# Nanobody swaps against a bacterial Nudix hydrolase domain-containing protein

The surface covered by this nanobody consisted of strands, neighbouring loops and a short stretch of helix on a bacterial Nudix hydrolase domain-containing protein. It mixed aromatic and aliphatic side chains with charged ones. All structures and binding outcomes described here were computed by a predictive model, and none was measured in a laboratory.

Target sequence: MRCLFTMDTKDYPKDGKRIVRPSTRSIIIKENRLALVYSQKYHYYKFPGGGIEAQEDPKSALIRETLEETGLAVIPTSIREYGYVHRIQKGEPEGIFIQDNYYYFCETRQGVGGTHLDDYEEAEGFTLAFVTSEEALQENQLKDHASADPLMIQRESRVMNLLVAEGYLDKKR

Starting nanobody (VHH, 115 residues): QVQLVESGGGLVQAGGSLRLSCAASGFTISYYSMAWYRQAPGKEREWVAAIGPLDGGTKYADSVKGRFTISRDNAKNTVYLQMNSLKPEDTAVYYCYVKPPGGYWGQGTQVTVSA

Modelled complex:
Amino acid sequence: MRCLFTMDTKDYPKDGKRIVRPSTRSIIIKENRLALVYSQKYHYYKFPGGGIEAQEDPKSALIRETLEETGLAVIPTSIREYGYVHRIQKGEPEGIFIQDNYYYFCETRQGVGGTHLDDYEEAEGFTLAFVTSEEALQENQLKDHASADPLMIQRESRVMNLLVAEGYLDKKR
Amino acid sequence: QVQLVESGGGLVQAGGSLRLSCAASGFTISYYSMAWYRQAPGKEREWVAAIGPLDGGTKYADSVKGRFTISRDNAKNTVYLQMNSLKPEDTAVYYCYVKPPGGYWGQGTQVTVSA
């Protein structure tokens, strides 16, 4: 899987203990719109996804996290690699935090009943929407995100810009 | 301008059924998460059911699971709440809500369930 870009803060000791937190992200495109998760609390859009658990394969993590966050049921045979973003920064409380976010194109079918859609929204403040890249990029650029992770928001926005630049999306259509 | 208009409320005996409608204008409901909330007299507004955009699923509060069904007709730009096996504790004003970034509430429709 190709590296899309690296986000390196260079604010950590070179010999610090490494804490590695790989994650998966689903790219779901329908009618020139992205399936994105909107944070009501912090006013940003992100791709559905989350951390890969111990001994969990990336495809299983993608399906699980997408369903939990959005209620969208990923079709496993539709999953195709896009690329990854390498993120490295000072760890908390110490050391080196490393997170590779693996982005996959995928298709979905009708969601299953009884998903955690609203429970996830209440706990995390997230809401699923299908939005144009312009709508998502404007929100991520123009709003005050308060205490939300600025590197994560920047990462998501850069991936959206890459999808437009590479012809997978028209910014307005 | 965005507008949500609920209808279908009324008086019904316990064990009966009602179907609520939420007609939306000014936006396309198929791209957003939609929800029903309710508020009984003297209580806080509580979540009842939600439906995700397009291929998204549905979710229900435990108190209504198996009795209520949320659905959407994209051609009519309308969300429904089918309420079966109604109980007196279901008595409330029911509100339609388009989740953020929309963040709009309807005016509400009264549901009264008599013993």

Residues are numbered sequentially along each chain, without an antibody numbering scheme. Each trial applied its swaps to the template, meaning the best design up to that point, and was compared with it. The starting design could not be placed on the target with confidence.

## Trial 1: G57L

In our computational screen, G57L was predicted to weaken binding. The swap replaced a flexible CDR2 glycine with a bulky, hydrophobic leucine. Neither version had a reliable pose, so contacts could not explain the difference. The starting design remained the template.

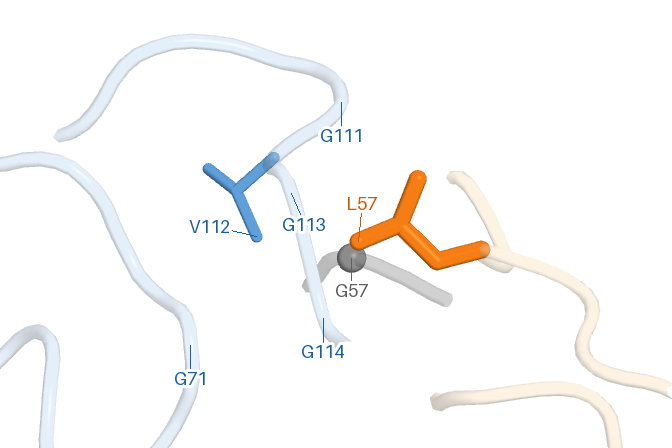
G57L is shown by target G71 and G111 to G114, with the old side chain in gray, the new one in orange and target residues in blue. In every panel, a dashed line is a polar contact in that particular model; the text counts only contacts that most of the models share.

## Trial 2: P53A

P53A gave what was likely a poorer binder than the template, according to the model. Alanine would relax the backbone constraint imposed by this CDR2 proline, but with neither design convincingly docked, the cause stayed unclear. P53 was kept.

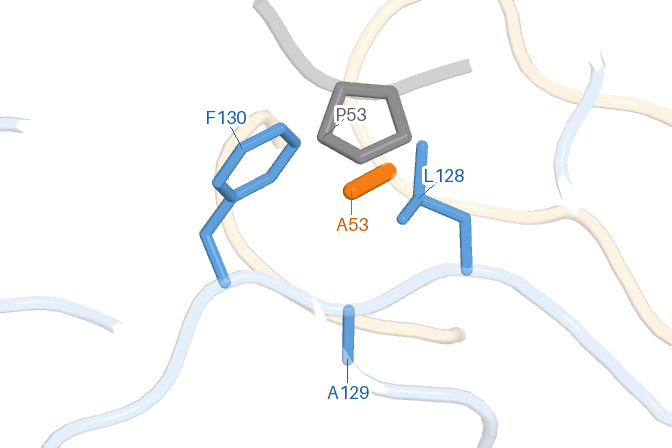
P53A is shown beside target L128, A129 and F130.

## Trial 3: G56L

With G56L in place, the binder was predicted to outbind the template by a wide margin. A credible pose emerged, in which the new CDR2 leucine lay against target L72 and L128 while its backbone hydrogen-bonded to the backbone of target G113 and G114. The leucine probably supplied a hydrophobic foothold, lining CDR2 up with the target's glycine-rich loop. G56L entered the template.

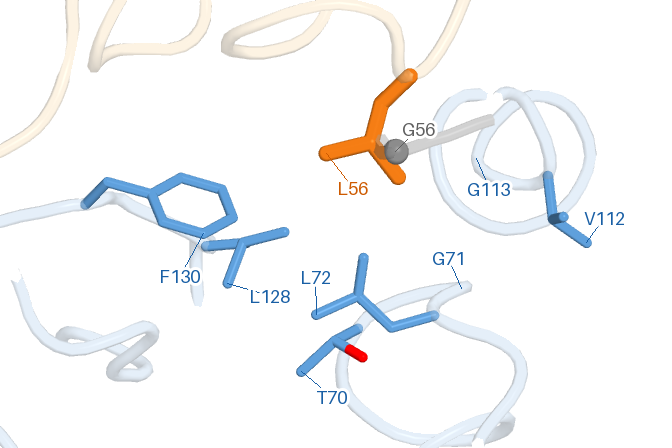
G56L is shown with target residues including L72, G113, L128 and F130.

## Trial 4: G57L

G57L, tried this time beside L56, sharply lowered the predicted affinity relative to the template. Binder G57 had only grazed target L117, yet the leucine variant had no dependable pose. So small a contact hardly explained the loss. Since leucine fared worse in both backgrounds, CDR2 may have needed glycine's small size or backbone freedom here. The swap was dropped.

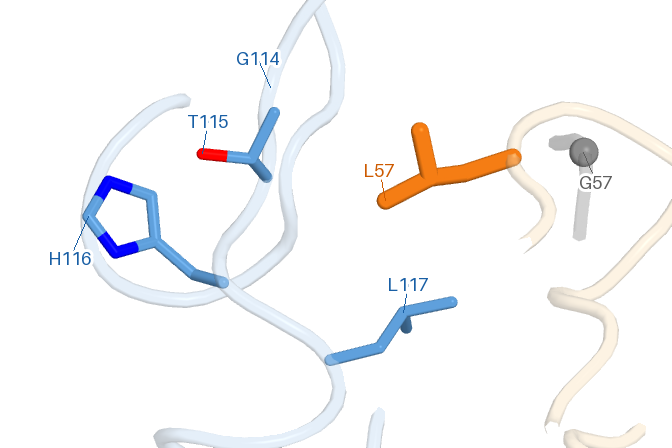
G57L is shown alongside target G114, T115, H116 and L117.

## Trial 5: S33N

The S33N variant's affinity was estimated to be far lower than the template's. Binder S33, in CDR1, had rested against target Y120, and with asparagine the binder's placement became uncertain. Both side chains are polar, so the larger amide may simply have lacked room. Serine stayed.

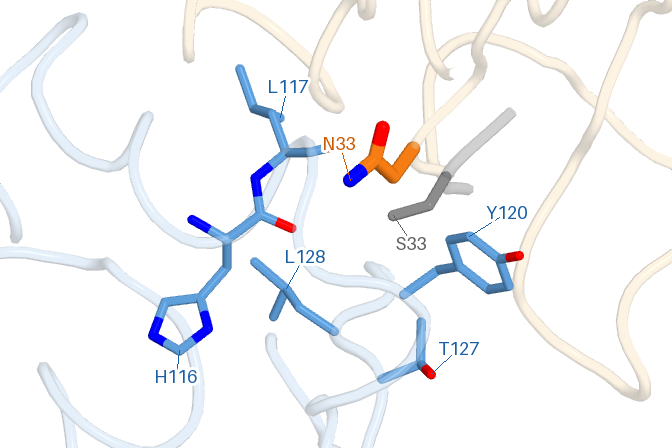
S33N is shown among target H116, L117, Y120, T127 and L128.

## Trial 6: K59H

In our screen, K59H was predicted to weaken binding greatly. Binder K59, in CDR2, had lain along target L117 and D118 and formed a salt bridge with D118. Histidine is shorter and mostly uncharged at neutral pH, so it probably could not reproduce that pairing. The variant had no trustworthy pose and was discarded.

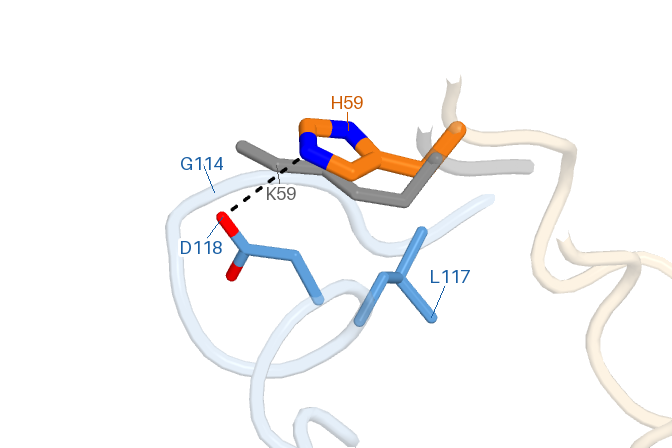
K59H is shown near target G114, L117 and D118.

## Trial 7: K59R

K59R was modelled as a much poorer binder than the template. Arginine preserved the positive charge that had paired with target D118, but the complex was no longer well defined. Charge alone therefore seemed insufficient, and the broad guanidinium group may have fitted less well beside target L117 than lysine's slender chain. K59 was retained.

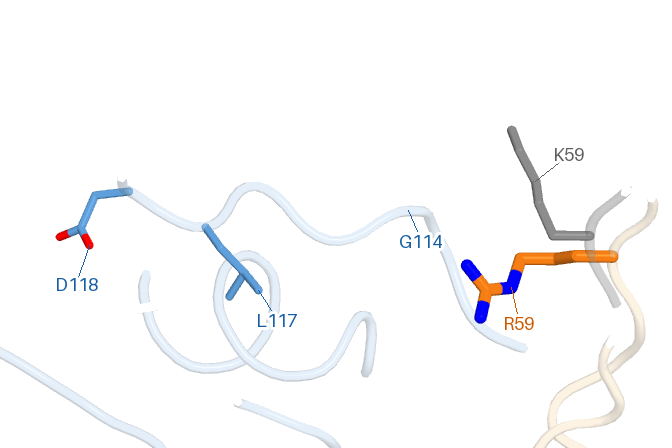
K59R is shown with target G114, L117 and D118.

## Trial 8: L56Q+T58I

With L56Q+T58I in place, the binder was expected to fall far short of the template. In CDR2, L56 had contacted target L72 and L128, whereas T58 had only brushed target L117. The double variant could not be docked reliably. Putting polar glutamine on a hydrophobic patch was a plausible cause, but neither swap was tested alone. Both were dropped.

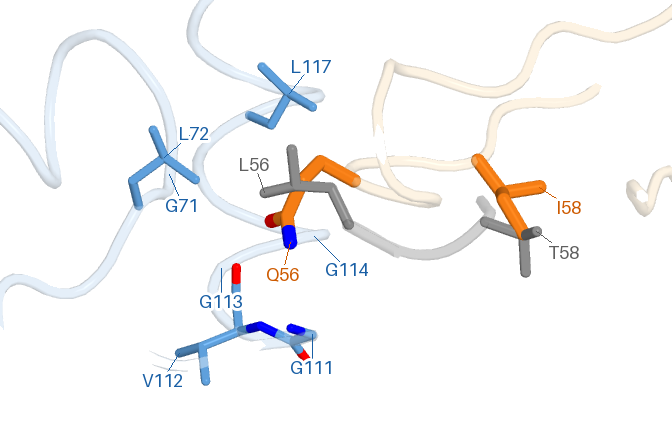
L56Q+T58I is shown with target residues including L72, G113, G114 and L117.

## Trial 9: K59Y

The K59Y variant's affinity was estimated to be far below the template's. Tyrosine could not form lysine's salt bridge to target D118, and no clear binding mode remained. Together with the histidine and arginine results, this suggested that the pose needed a side chain both slim and positive at binder position 59. The template was unchanged.

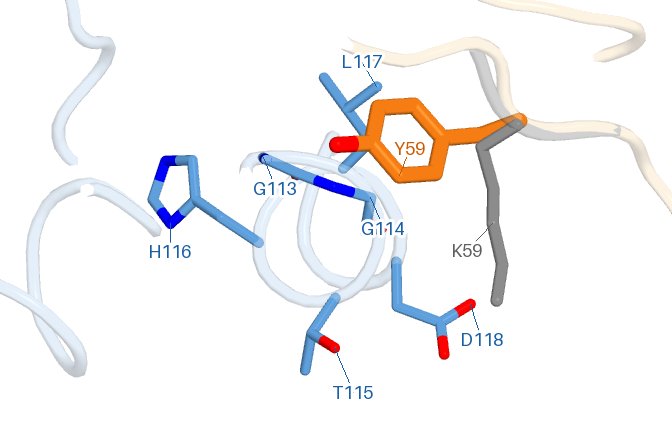
The K59Y variant is laid onto the earlier design's pose, beside target G113 to D118.

## Trial 10: S30K+P100R

In our computational screen, S30K+P100R was predicted to strengthen binding. Binder S30, in CDR1, had no consistent partner, whereas the new lysine formed a salt bridge with target E31. In CDR3, P100 had nestled against target Y38, Y45, T127 and A129, but arginine only skimmed Y38. Binder L56 also lost its backbone hydrogen bond to target G114, and binder K99 lost contact with target Q40.

The new charge pair may have outweighed these losses, although the trial could not assign the gain to either swap. Both were carried forward alongside G56L.

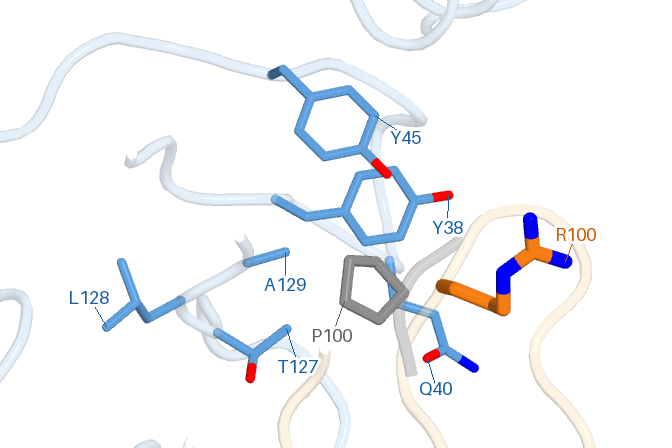
P100R is shown with target Y38, Q40, Y45, T127, L128 and A129.

## Trial 11: K99G

K99G yielded a better predicted binder than the template. This CDR3 lysine had leaned on target Y120 and T127, with hydrogen bonds from its backbone to target Y120 and from its side chain to the backbone of target E122. Glycine instead used its backbone to hydrogen-bond to target T127.

Elsewhere, binder S33 gained a backbone-to-backbone hydrogen bond with target L128, while framework W47 lost contact with target E121. Removing the long side chain plausibly let the binder settle closer to the target strand containing T127 and L128. K99G joined the template.

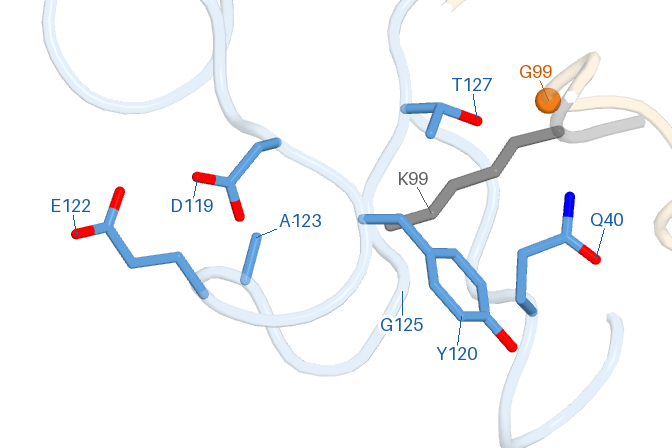
K99G is shown with target residues including Q40, Y120, E122 and T127.

## Trial 12: Y31L+R100K

With Y31L+R100K in place, the binder was predicted to underperform the template badly. Binder Y31, in CDR1, had hydrogen-bonded to target E31, pressed against target R33 and F130, and paired backbones with F130. In CDR3, the backbone of R100 had by then formed a hydrogen bond to target Q40.

The variant had no reliable pose. Leucine lacks tyrosine's ring and hydroxyl, making Y31L the likelier cause, but a contribution from R100K could not be excluded. Neither was kept.

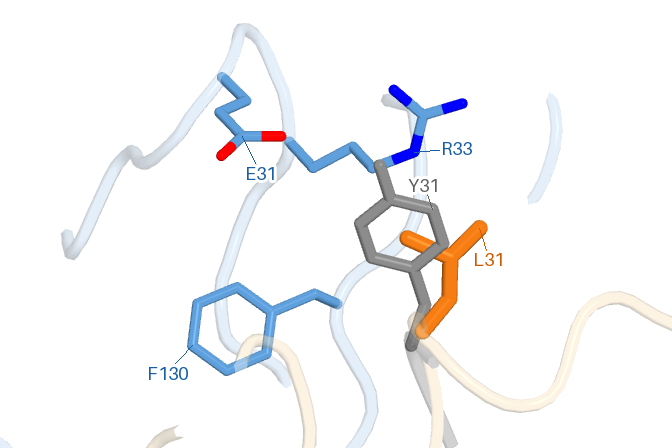
Y31L is shown beside target E31, R33 and F130.

## Trial 13: L56G

L56G raised the computed affinity relative to the template. By this stage, binder L56 lay against target L72 and F130, and its earlier backbone pairing with the target loop had gone. The restored glycine made only glancing contact with target G111.

Losing hydrophobic contact did not itself explain a gain. Possibly the leucine had helped establish the earlier pose but became a constraint once the CDR1 and CDR3 swaps had shifted the interface. The reversion was carried forward, showing why an early gain can be worth retesting in a new background.

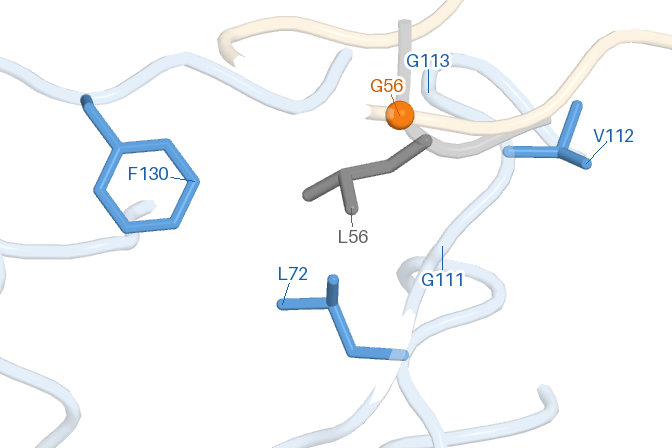
L56G is shown among target L72, G111, V112, G113 and F130.

## Trial 14: Y31Q+K59T

The Y31Q+K59T variant's affinity was estimated to be much lower than the template's. Binder Y31 had still engaged target E31, R33 and F130, while binder K59 had come to rest on target V112, without its former salt bridge. After the swaps, the binder's position was uncertain. Glutamine can hydrogen-bond but offers no aromatic face, and threonine lacks lysine's reach. Either could have mattered, and both were discarded.

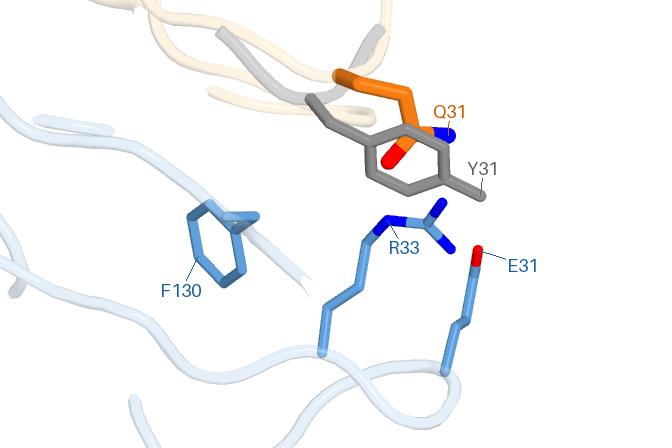
Y31Q is shown with target E31, R33 and F130.

## Trial 15: G99T

In our screen, G99T was predicted to weaken binding severely. Where glycine had bonded to target T127 through its backbone, threonine both touched that residue and hydrogen-bonded to it. However, binder S33 lost its backbone pairing with target L128, and framework Y37 lost its hydrogen bond to the backbone of target L117.

The S33 pairing was absent with both lysine and threonine at position 99, suggesting that either side chain held the binder away from the target strand. G99 stayed.

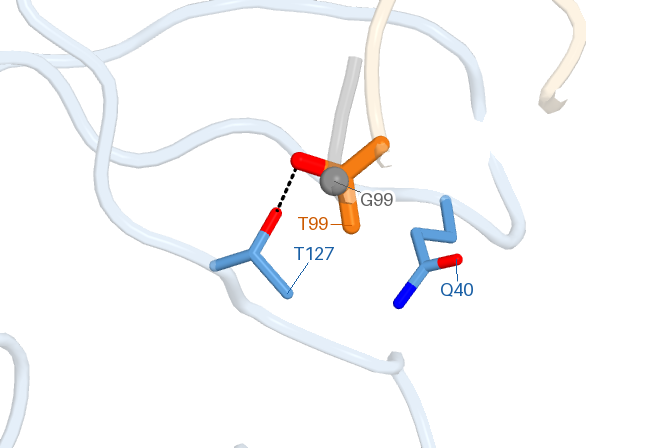
G99T is shown near target Q40 and T127.

## The resulting design: S30K+K99G+P100R

The best design came from trial 13 and differed from the start by S30K+K99G+P100R. It was predicted to bind far better than the starting nanobody, with a confidently modelled interface.

Final sequence: QVQLVESGGGLVQAGGSLRLSCAASGFTIKYYSMAWYRQAPGKEREWVAAIGPLDGGTKYADSVKGRFTISRDNAKNTVYLQMNSLKPEDTAVYYCYVGRPGGYWGQGTQVTVSA

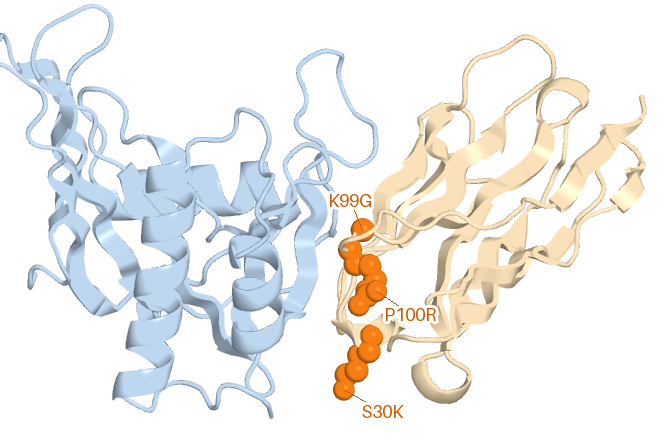
The whole final complex is shown with the target in pale blue, the binder in pale orange and the side chains that differ from the start as orange spheres.

## What the predictions favored against this target

The predictions favored a CDR1 lying close along the target strand, with binder Y31 and S33 pairing backbones with target F130 and L128, respectively. Tyrosine suited position 31 and small serine suited position 33. Binder K30 complemented target E31, although it was only tested together with R100. Binder Y32 covered target A129 and V131 and hydrogen-bonded to target E135.

Hydrophobic contacts surrounded this pairing. Binder W47, A50 and Y97 gathered around target L117, binder P53 and L54 met target F130, and binder P101 sat against target Y38, Y45 and E139. Most of these positions were never varied, so their preferences were inferred from the modelled structure.

The models preferred glycine at binder positions 57 and 99, and at 56 once the other swaps were present. Lysine fared best at position 59, even against arginine. Overall, the predictions favored keeping the aromatic Y31 and avoiding added bulk at positions 33, 57 and 99, particularly where a new side-chain contact came at the expense of backbone hydrogen bonds.